Side-chain changes in a minibinder for a methyltransferase domain protein

The starting design was a 64-residue minibinder with five strands and a helix, and it sat with its sheet against the target, a methyltransferase type 11 domain-containing protein. Every structure and outcome here came from computation, with no affinity measured.

Target sequence: MTRGSLQRRPRGSGDSMRRDVLDLRAFYASPLGRVARTMLTRKVEEAWGDTRDLDVLGVGYATPFLDAARAKARRVVAAMPAQQGVEVWPQGGRNQACLVEDAALPLPNALFDRVLAVHALEEADDPAALLAEIGRVMAPTGRLIVAVSSRDGVWAGAERTPFGHGRPYSRSQLESLIREAELEPAGWTRALYVPPLAAMSSWAEGFEQVGATLWPRFAGVILMEAIKQTFAVKPRGHRARARVFAPGVLLPSPAGPTPARQTGERPVPVNTAPVHKAPSGLDR

Starting binder: MTIIETPNWEIYSIKEGDNLFTFAFYKKSKEFLAYRIKMNGNDIDIIDDEEEEFLRILKEKEKR

A model of the two together, with the target as the first chain:
Amino acid sequence: MTRGSLQRRPRGSGDSMRRDVLDLRAFYASPLGRVARTMLTRKVEEAWGDTRDLDVLGVGYATPFLDAARAKARRVVAAMPAQQGVEVWPQGGRNQACLVEDAALPLPNALFDRVLAVHALEEADDPAALLAEIGRVMAPTGRLIVAVSSRDGVWAGAERTPFGHGRPYSRSQLESLIREAELEPAGWTRALYVPPLAAMSSWAEGFEQVGATLWPRFAGVILMEAIKQTFAVKPRGHRARARVFAPGVLLPSPAGPTPARQTGERPVPVNTAPVHKAPSGLDR
Amino acid sequence: MTIIETPNWEIYSIKEGDNLFTFAFYKKSKEFLAYRIKMNGNDIDIIDDEEEEFLRILKEKEKR
Repeated sequence: MTRGSLQRRPRGSGDSMRRDVLDLRAFYASPLGRVARTMLTRKVEEAWGDTRDLDVLGVGYATPFLDAARAKARRVVAAMPAQQGVEVWPQGGRNQACLVEDAALPLPNALFDRVLAVHALEEADDPAALLAEIGRVMAPTGRLIVAVSSRDGVWAGAERTPFGHGRPYSRSQLESLIREAELEPAGWTRALYVPPLAAMSSWAEGFEQVGATLWPRFAGVILMEAIKQTFAVKPRGHRARARVFAPGVLLPSPAGPTPARQTGERPVPVNTAPVHKAPSGLDR
Repeated sequence: MTIIETPNWEIYSIKEGDNLFTFAFYKKSKEFLAYRIKMNGNDIDIIDDEEEEFLRILKEKEKR
């Protein structure tokens, strides 16, 4: 009997791809899934930096985002919810995945320096209890990133993707859950601006750049960083490292005055126009 | 022992000493996998390929 036997599962039969670990793997192998992996991984790696000598935990279906950590961290464990099922990870190597019943992680207190939860809260029976268990296994200086489907984004209704299943969250709902679990939100950001259509996946970088400025609320995913609440006095000189996640106090806004220009070039007898002409697109 | 059933999976977890054994059956293909988590103080190890341990544990379960 071999572990590789799971690879013979018929694809597509019964259309049970929702919520099953094998359906999640298939999504992340698709064009849209690769985009989601790229955009979320970028945010996670910016926040985590070098994971050398750290203990790293994924909760839910976080394995697509943990390859860099697996190459450098002291240890990476992927805890997969029982309702999702289990998959050997990494494929072809020593297994680093385990099942978890709901809010009972089979892991020691205060072990993990970095935790990433993806596809975890949206389908949890008790998301606050799950977050509290994550807090238990976090080291005192540990950092959690939770990625969830954004309630305001277009991916929340995309039932052919994993982001269209379960409960989506607003930023404030996620923040409240984190505080209820006695963790402290430390920042947040958005990602995944391409519409959930396979045909548009090749334009994902453009959507990511433009959407963050022009349509920030339509991002498919919210990522929020959290730390353990601490009562200890911080040493003088302790400085937070630069973070990818700023507190949500800075809403993206249009950079600079856009033009109400427009326009105009003409007529206006024109008043017009300033410009030189040339297409100023000159550049130097 | 804990037994969890979902539409696609039947999962058994058995704790013995410092080991938590997990056996997961995929109902459609009747295939399964087995592994254990071994606690070692403030550390863990995940060990797979425990067919002999799976059979031993199954026999103990049937003896109950």

At one end of the sheet, binder N8 and W9 hydrogen-bonded to target D20. In the middle, binder L33 rested on target V86 and V88, and binder Y35 hydrogen-bonded to the backbone of target L99. At the far edge, binder M39 and I44 lay against target P108, while binder D43 formed salt bridges with target R74 and R75. A script chose the changes to the binder, and each trial was compared with the baseline, the best design up to that point.

Trial 1 changed F to M at position 32, N to M at position 42 and D to F at position 48. It ranked far lower and was dropped. Binder D48 had been at the fringe of target G93, R94 and N95, a polar loop that may suit phenylalanine poorly. The variant could not be placed reliably on the target, however, so the cause stayed uncertain.

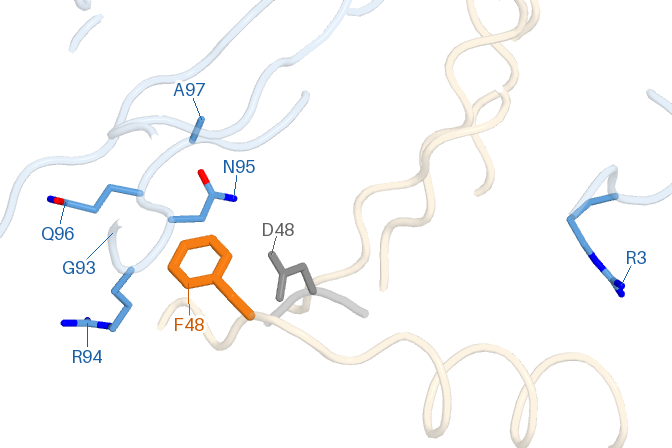
D to F at binder position 48, with the old side chain in gray, the new one in orange and target residues including G93, R94 and N95 in blue. In every panel, a dashed line is a polar contact in that particular model; only those that persist from model to model count as bonds in the text.

Trial 2 changed T to V at position 22, E to N at position 31 and F to R at position 54. The result was predicted to bind far worse, and the baseline stood. None of the original residues had consistently touched the target, and no trustworthy complex emerged. Putting a charge in place of the helix's phenylalanine may have disturbed the binder's own fold.

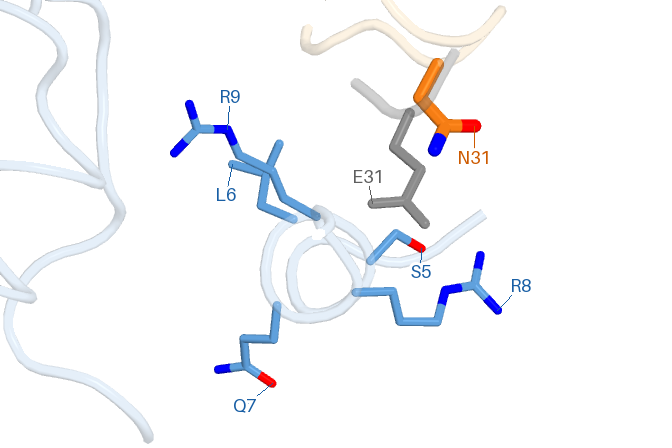
E to N at binder position 31, overlaid on the earlier pose, with target S5 through R9.

Trial 3 changed E to Q at position 31, L to M at position 33 and I to V at position 44. These were predicted to be harmless but were not kept. In a shifted pose, binder M33 still covered target V86 and V88, and binder V44 retained the backbone hydrogen bond to target R75. Both sites seemed to accept a similar hydrophobic residue.

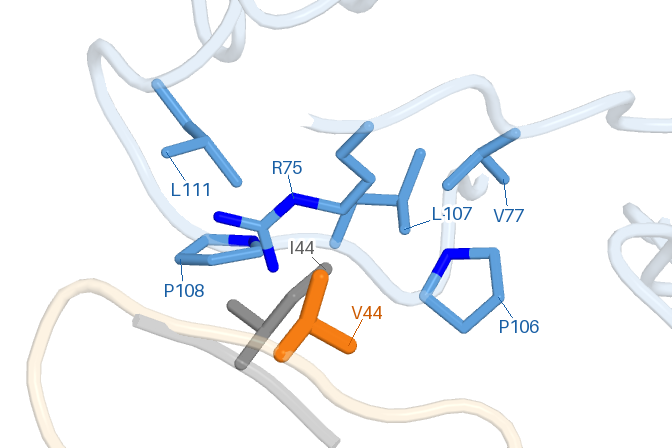
I to V at binder position 44, with target R75, V77, L107 and P108.

Trial 4 changed Y to H at position 35, I to F at position 44 and E to K at position 51. The variant was predicted to bind more tightly and became the baseline. Where binder I44 had leaned on target P108, F44 spread across target R75, V77, L107, P108, L111 and F112 as the pose shifted. Binder H35 preserved the bond to the target L99 backbone, and binder K51 stayed out of the interface. An aromatic ring filling a largely hydrophobic patch was the likeliest explanation, although it was not tested alone.

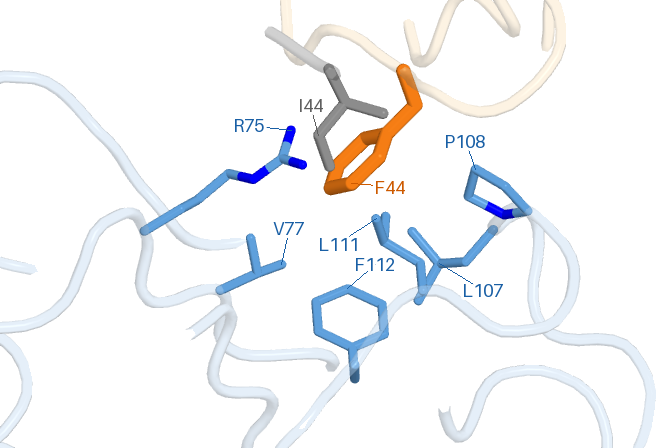
I to F at binder position 44, with target V77, L107, P108, L111 and F112.

Trial 5 changed M to I at position 39, N to W at position 42 and F to E at position 44. This set was predicted to be very harmful and was discarded. There was no dependable pose to inspect. Glutamate would have put a charge where binder F44 met the target's hydrophobic patch, which was probably costly, but the other changes could have contributed.

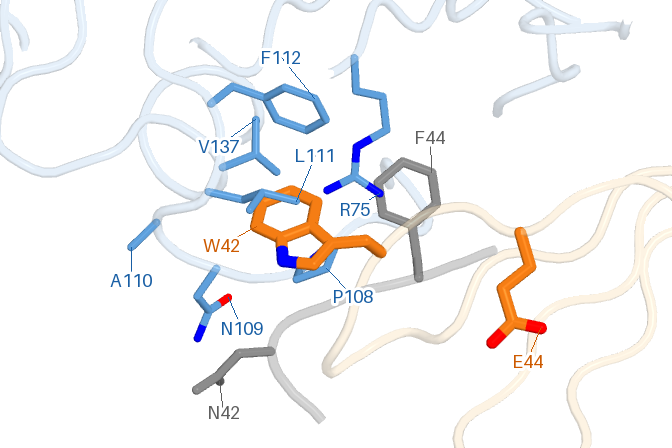
F to E at binder position 44 and N to W at position 42, overlaid on the earlier pose, with target R75, P108, L111 and F112.

Trial 6 changed E to Y at position 5, I to W at position 11 and Y to L at position 26. It ranked lower, leaving the baseline in place. Binder Y5 gained a hydrogen bond to target R8, and binder W11 reached target E101 as well as A82 and L99. Meanwhile, binder W9 lost its bond to target D20, so the added bulk may have unsettled its neighbors.

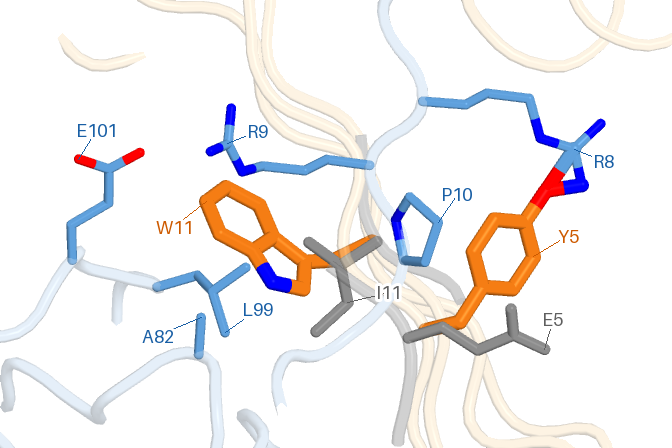
I to W at binder position 11 and E to Y at position 5, with target R8, A82, L99 and E101.

Trial 7 changed I to F at position 4, W to Q at position 9 and L to I at position 33. This design was predicted to bind far better, and all three changes were carried forward. Binder I4 had only grazed the surface, whereas F4 settled against target R9, A82, L99 and E101. Binder Q9 traded tryptophan's bond to target D20 for one to the target V86 backbone, and binder T6 picked up a bond to D20. Binder I33 added contact with target V88. More reach at position 4 and less bulk at position 9 plausibly improved the fit, but the credit could not be divided.

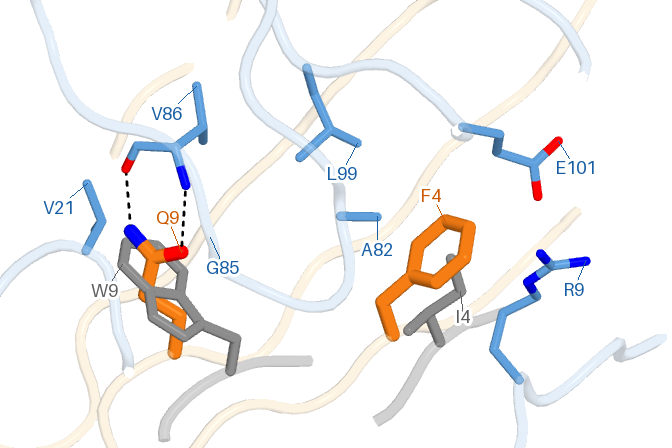
W to Q at binder position 9 and I to F at position 4, with target R9, A82, V86 and E101.

Trial 8 changed M to T at position 1, M to W at position 39 and F to W at position 44. The variant was predicted to bind more weakly and was set aside. Binder W44 covered the same patch as phenylalanine but lost the backbone hydrogen bond to target R75, and binder D43 lost its salt bridge to that arginine. The larger rings may have pushed the edge strand out of position.

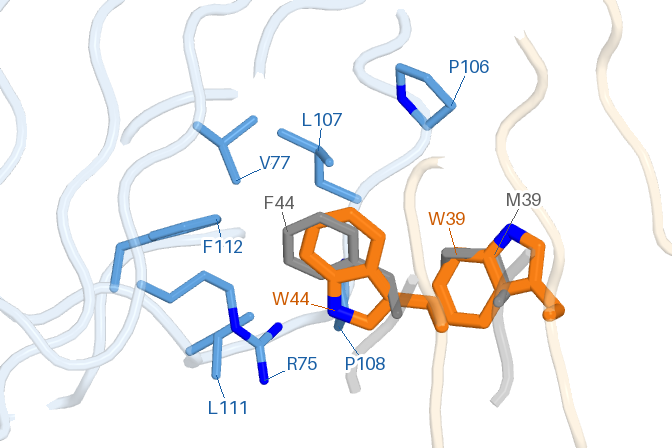
F to W at binder position 44 and M to W at position 39, with target R75, P106, P108 and F112.

Trial 9 changed I to T at position 3, N to S at position 8 and E to L at position 62. The ranking hardly moved, so the baseline stayed. Binder S8, small and polar like asparagine, maintained the hydrogen bonding to target D20. Binder T3 gave up isoleucine's contacts with target L6 and Q7, suggesting that these were dispensable.

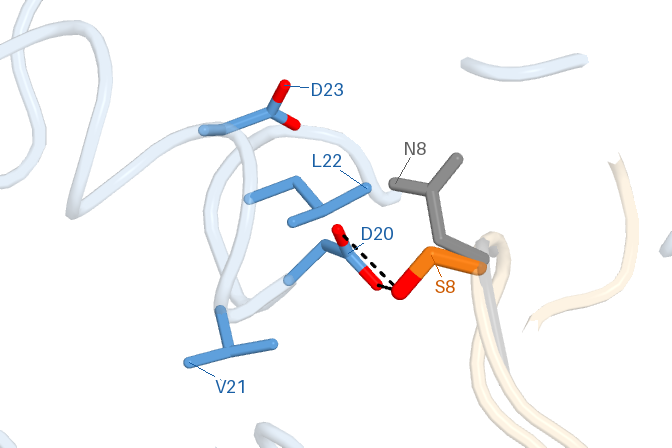
N to S at binder position 8, with target D20 through D23.

Trial 10 changed I to A at position 33, M to I at position 39 and N to Q at position 42. Together they were predicted to be harmful, and none was kept. Binder positions 39 and 42 held their previous contacts, but A33 only brushed target V88, where isoleucine had covered V86 through V88. Alanine was probably too short for that loop. Binder H35 also lost its bond to the target L99 backbone.

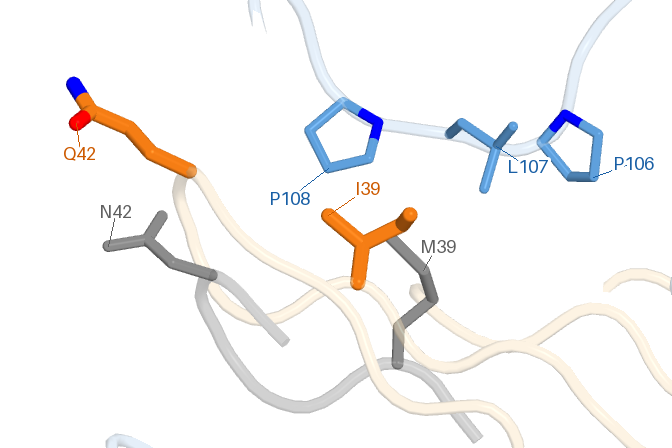
M to I at binder position 39 and N to Q at position 42, with target P106, L107 and P108.

Trial 11 changed N to H at position 8, Q to V at position 9 and E to Y at position 62. It was predicted to bind worse and was dropped. Binder H8 still engaged target D20, but the side chain of binder V9 could not hydrogen-bond to target V86. The link from binder H35 to target L99 disappeared again, so position 9 could not simply be blamed.

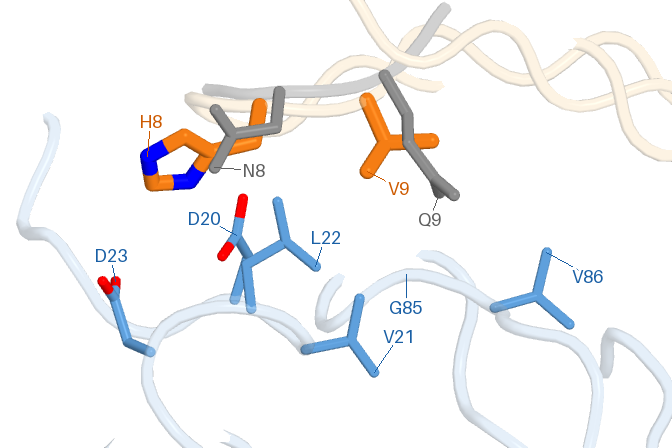
N to H at binder position 8 and Q to V at position 9, with target D20, L22, G85 and V86.

Trial 12 changed N to T at position 8, I to M at position 37 and I to T at position 46. This combination ranked far lower and went no further. Binder T8 lost the backbone hydrogen bond to target D20, and binder T46 exchanged packing against target Q96 and C98 for polar bonds to R94 and N95. Binder H35 lost its bond to target L99 too. Loosening at several sites at once may explain the large drop.

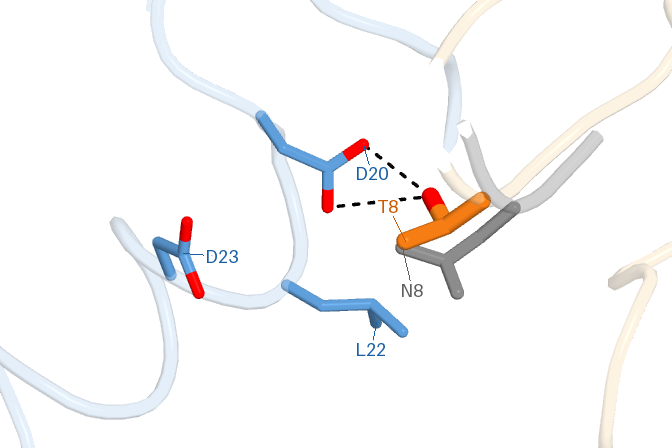
N to T at binder position 8, with target D20, L22 and D23.

Trial 13 changed Q to S at position 9, L to Q at position 20 and M to V at position 39. Predicted binding was about the same, and the baseline remained. Binder S9 lost the bond to target V86, and binder V39 largely withdrew from target L107 and P108. New hydrogen bonds, from binder Q20 to the target L99 backbone and from binder S13 to target E101, may have compensated.

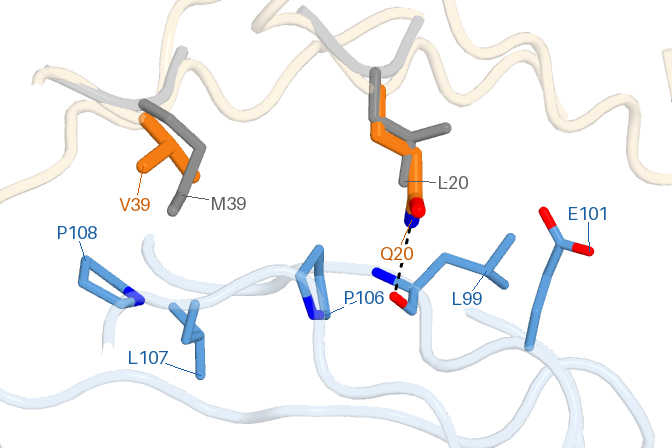
L to Q at binder position 20 and M to V at position 39, with target L99, P106 and P108.

Trial 14 changed S to M at position 13, T to S at position 22 and F to Y at position 32. It ranked higher and became the baseline. Binder S13 had made no lasting contact, but in the shifted pose M13 lay along target L99, V100 and E101. Binder S22 stayed against target L99, and binder Y32 remained outside the interface. Methionine's long, flexible chain probably filled unused space, although no variant isolated it.

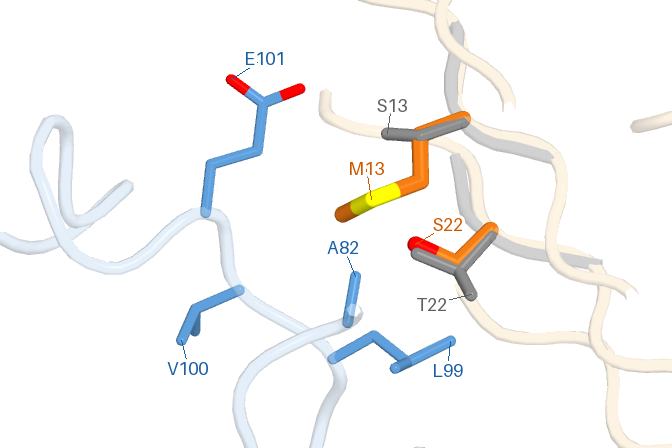
S to M at binder position 13 and T to S at position 22, with the old binder overlaid on the new pose beside target L99, V100 and E101.

Trial 15 changed S to N at position 29, I to Q at position 33 and L to Y at position 58. The changes were predicted to be harmless, though they were not adopted. Only binder Q33 touched the target, still reaching its V86 and V88. Length there seemed to matter more than strict hydrophobicity.

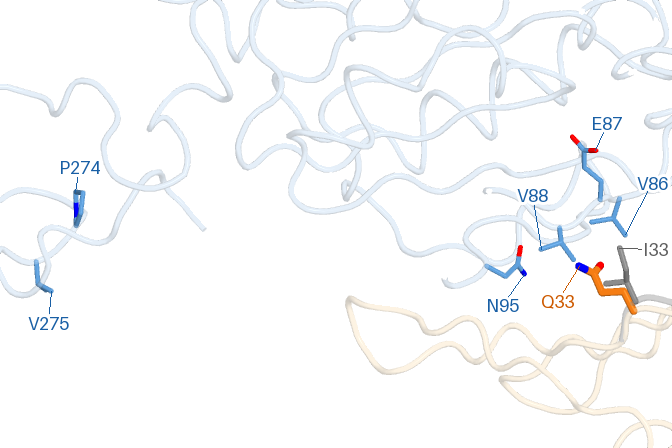
I to Q at binder position 33, with target V86, E87 and V88.

Trial 16 changed F to Y at position 4, F to L at position 25 and I to V at position 37. It ranked about level with the baseline, which was retained. Binder Y4 kept the ring's contacts and added hydrogen bonds to target R9 and E101, while binder V37 still met target C98 and P106. The new bonds may have done little more than replace bonds to water.

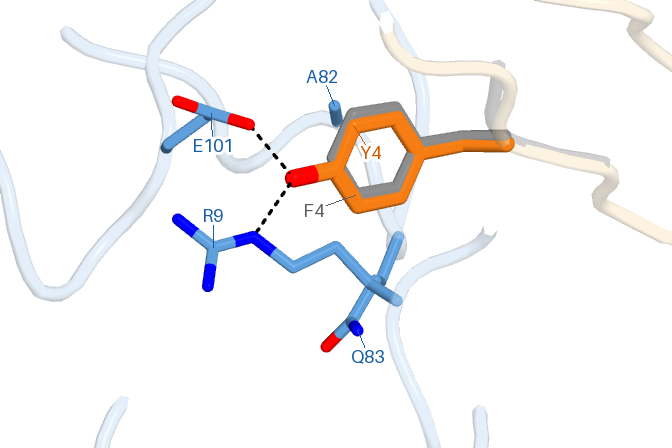
F to Y at binder position 4, with target R9, A82, Q83 and E101.

The best design overall came from trial 14 and also carried the changes from trials 4 and 7. It was predicted to bind far better than the start, with a confidently modelled interface.

Final binder: MTIFETPNQEIYMIKEGDNLFSFAFYKKSKEYIAHRIKMNGNDFDIIDDEKEEFLRILKEKEKR

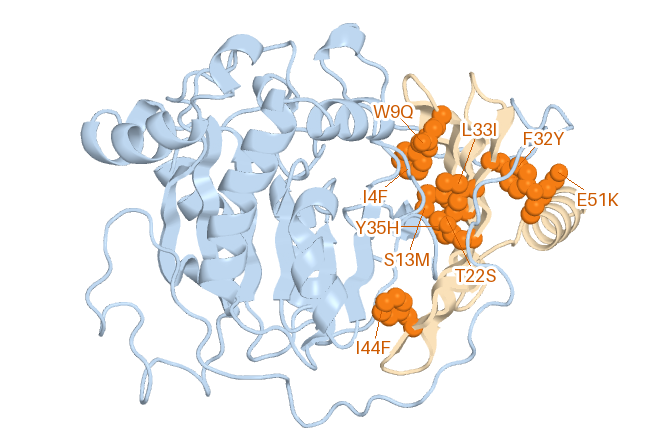
The whole final complex, with the target in pale blue, the binder in pale orange and side chains that differ from the start as orange spheres.

For this target, the predictions favored phenylalanine at binder position 44, against the hydrophobic patch around target L107, L111 and F112. They also favored an aromatic ring at binder position 4, near target R9 and E101, and methionine at binder position 13, along target L99 through E101. Binder position 33 needed enough length to reach target V86 and V88, and a modest hydrophobic residue suited binder position 37. The favored polar anchors were asparagine or serine at binder position 8 for target D20, and a hydrogen-bonding ring such as histidine at binder position 35 for the target L99 backbone. Glutamine fitted binder position 9, although its bond appeared replaceable.

Since changes always came in groups, these preferences remained inferences. On that footing, the predictions argued against a charge at binder position 44, paired tryptophans at 39 and 44, alanine at 33, and combinations that cost the hydrogen bonds to target R75 or the L99 backbone.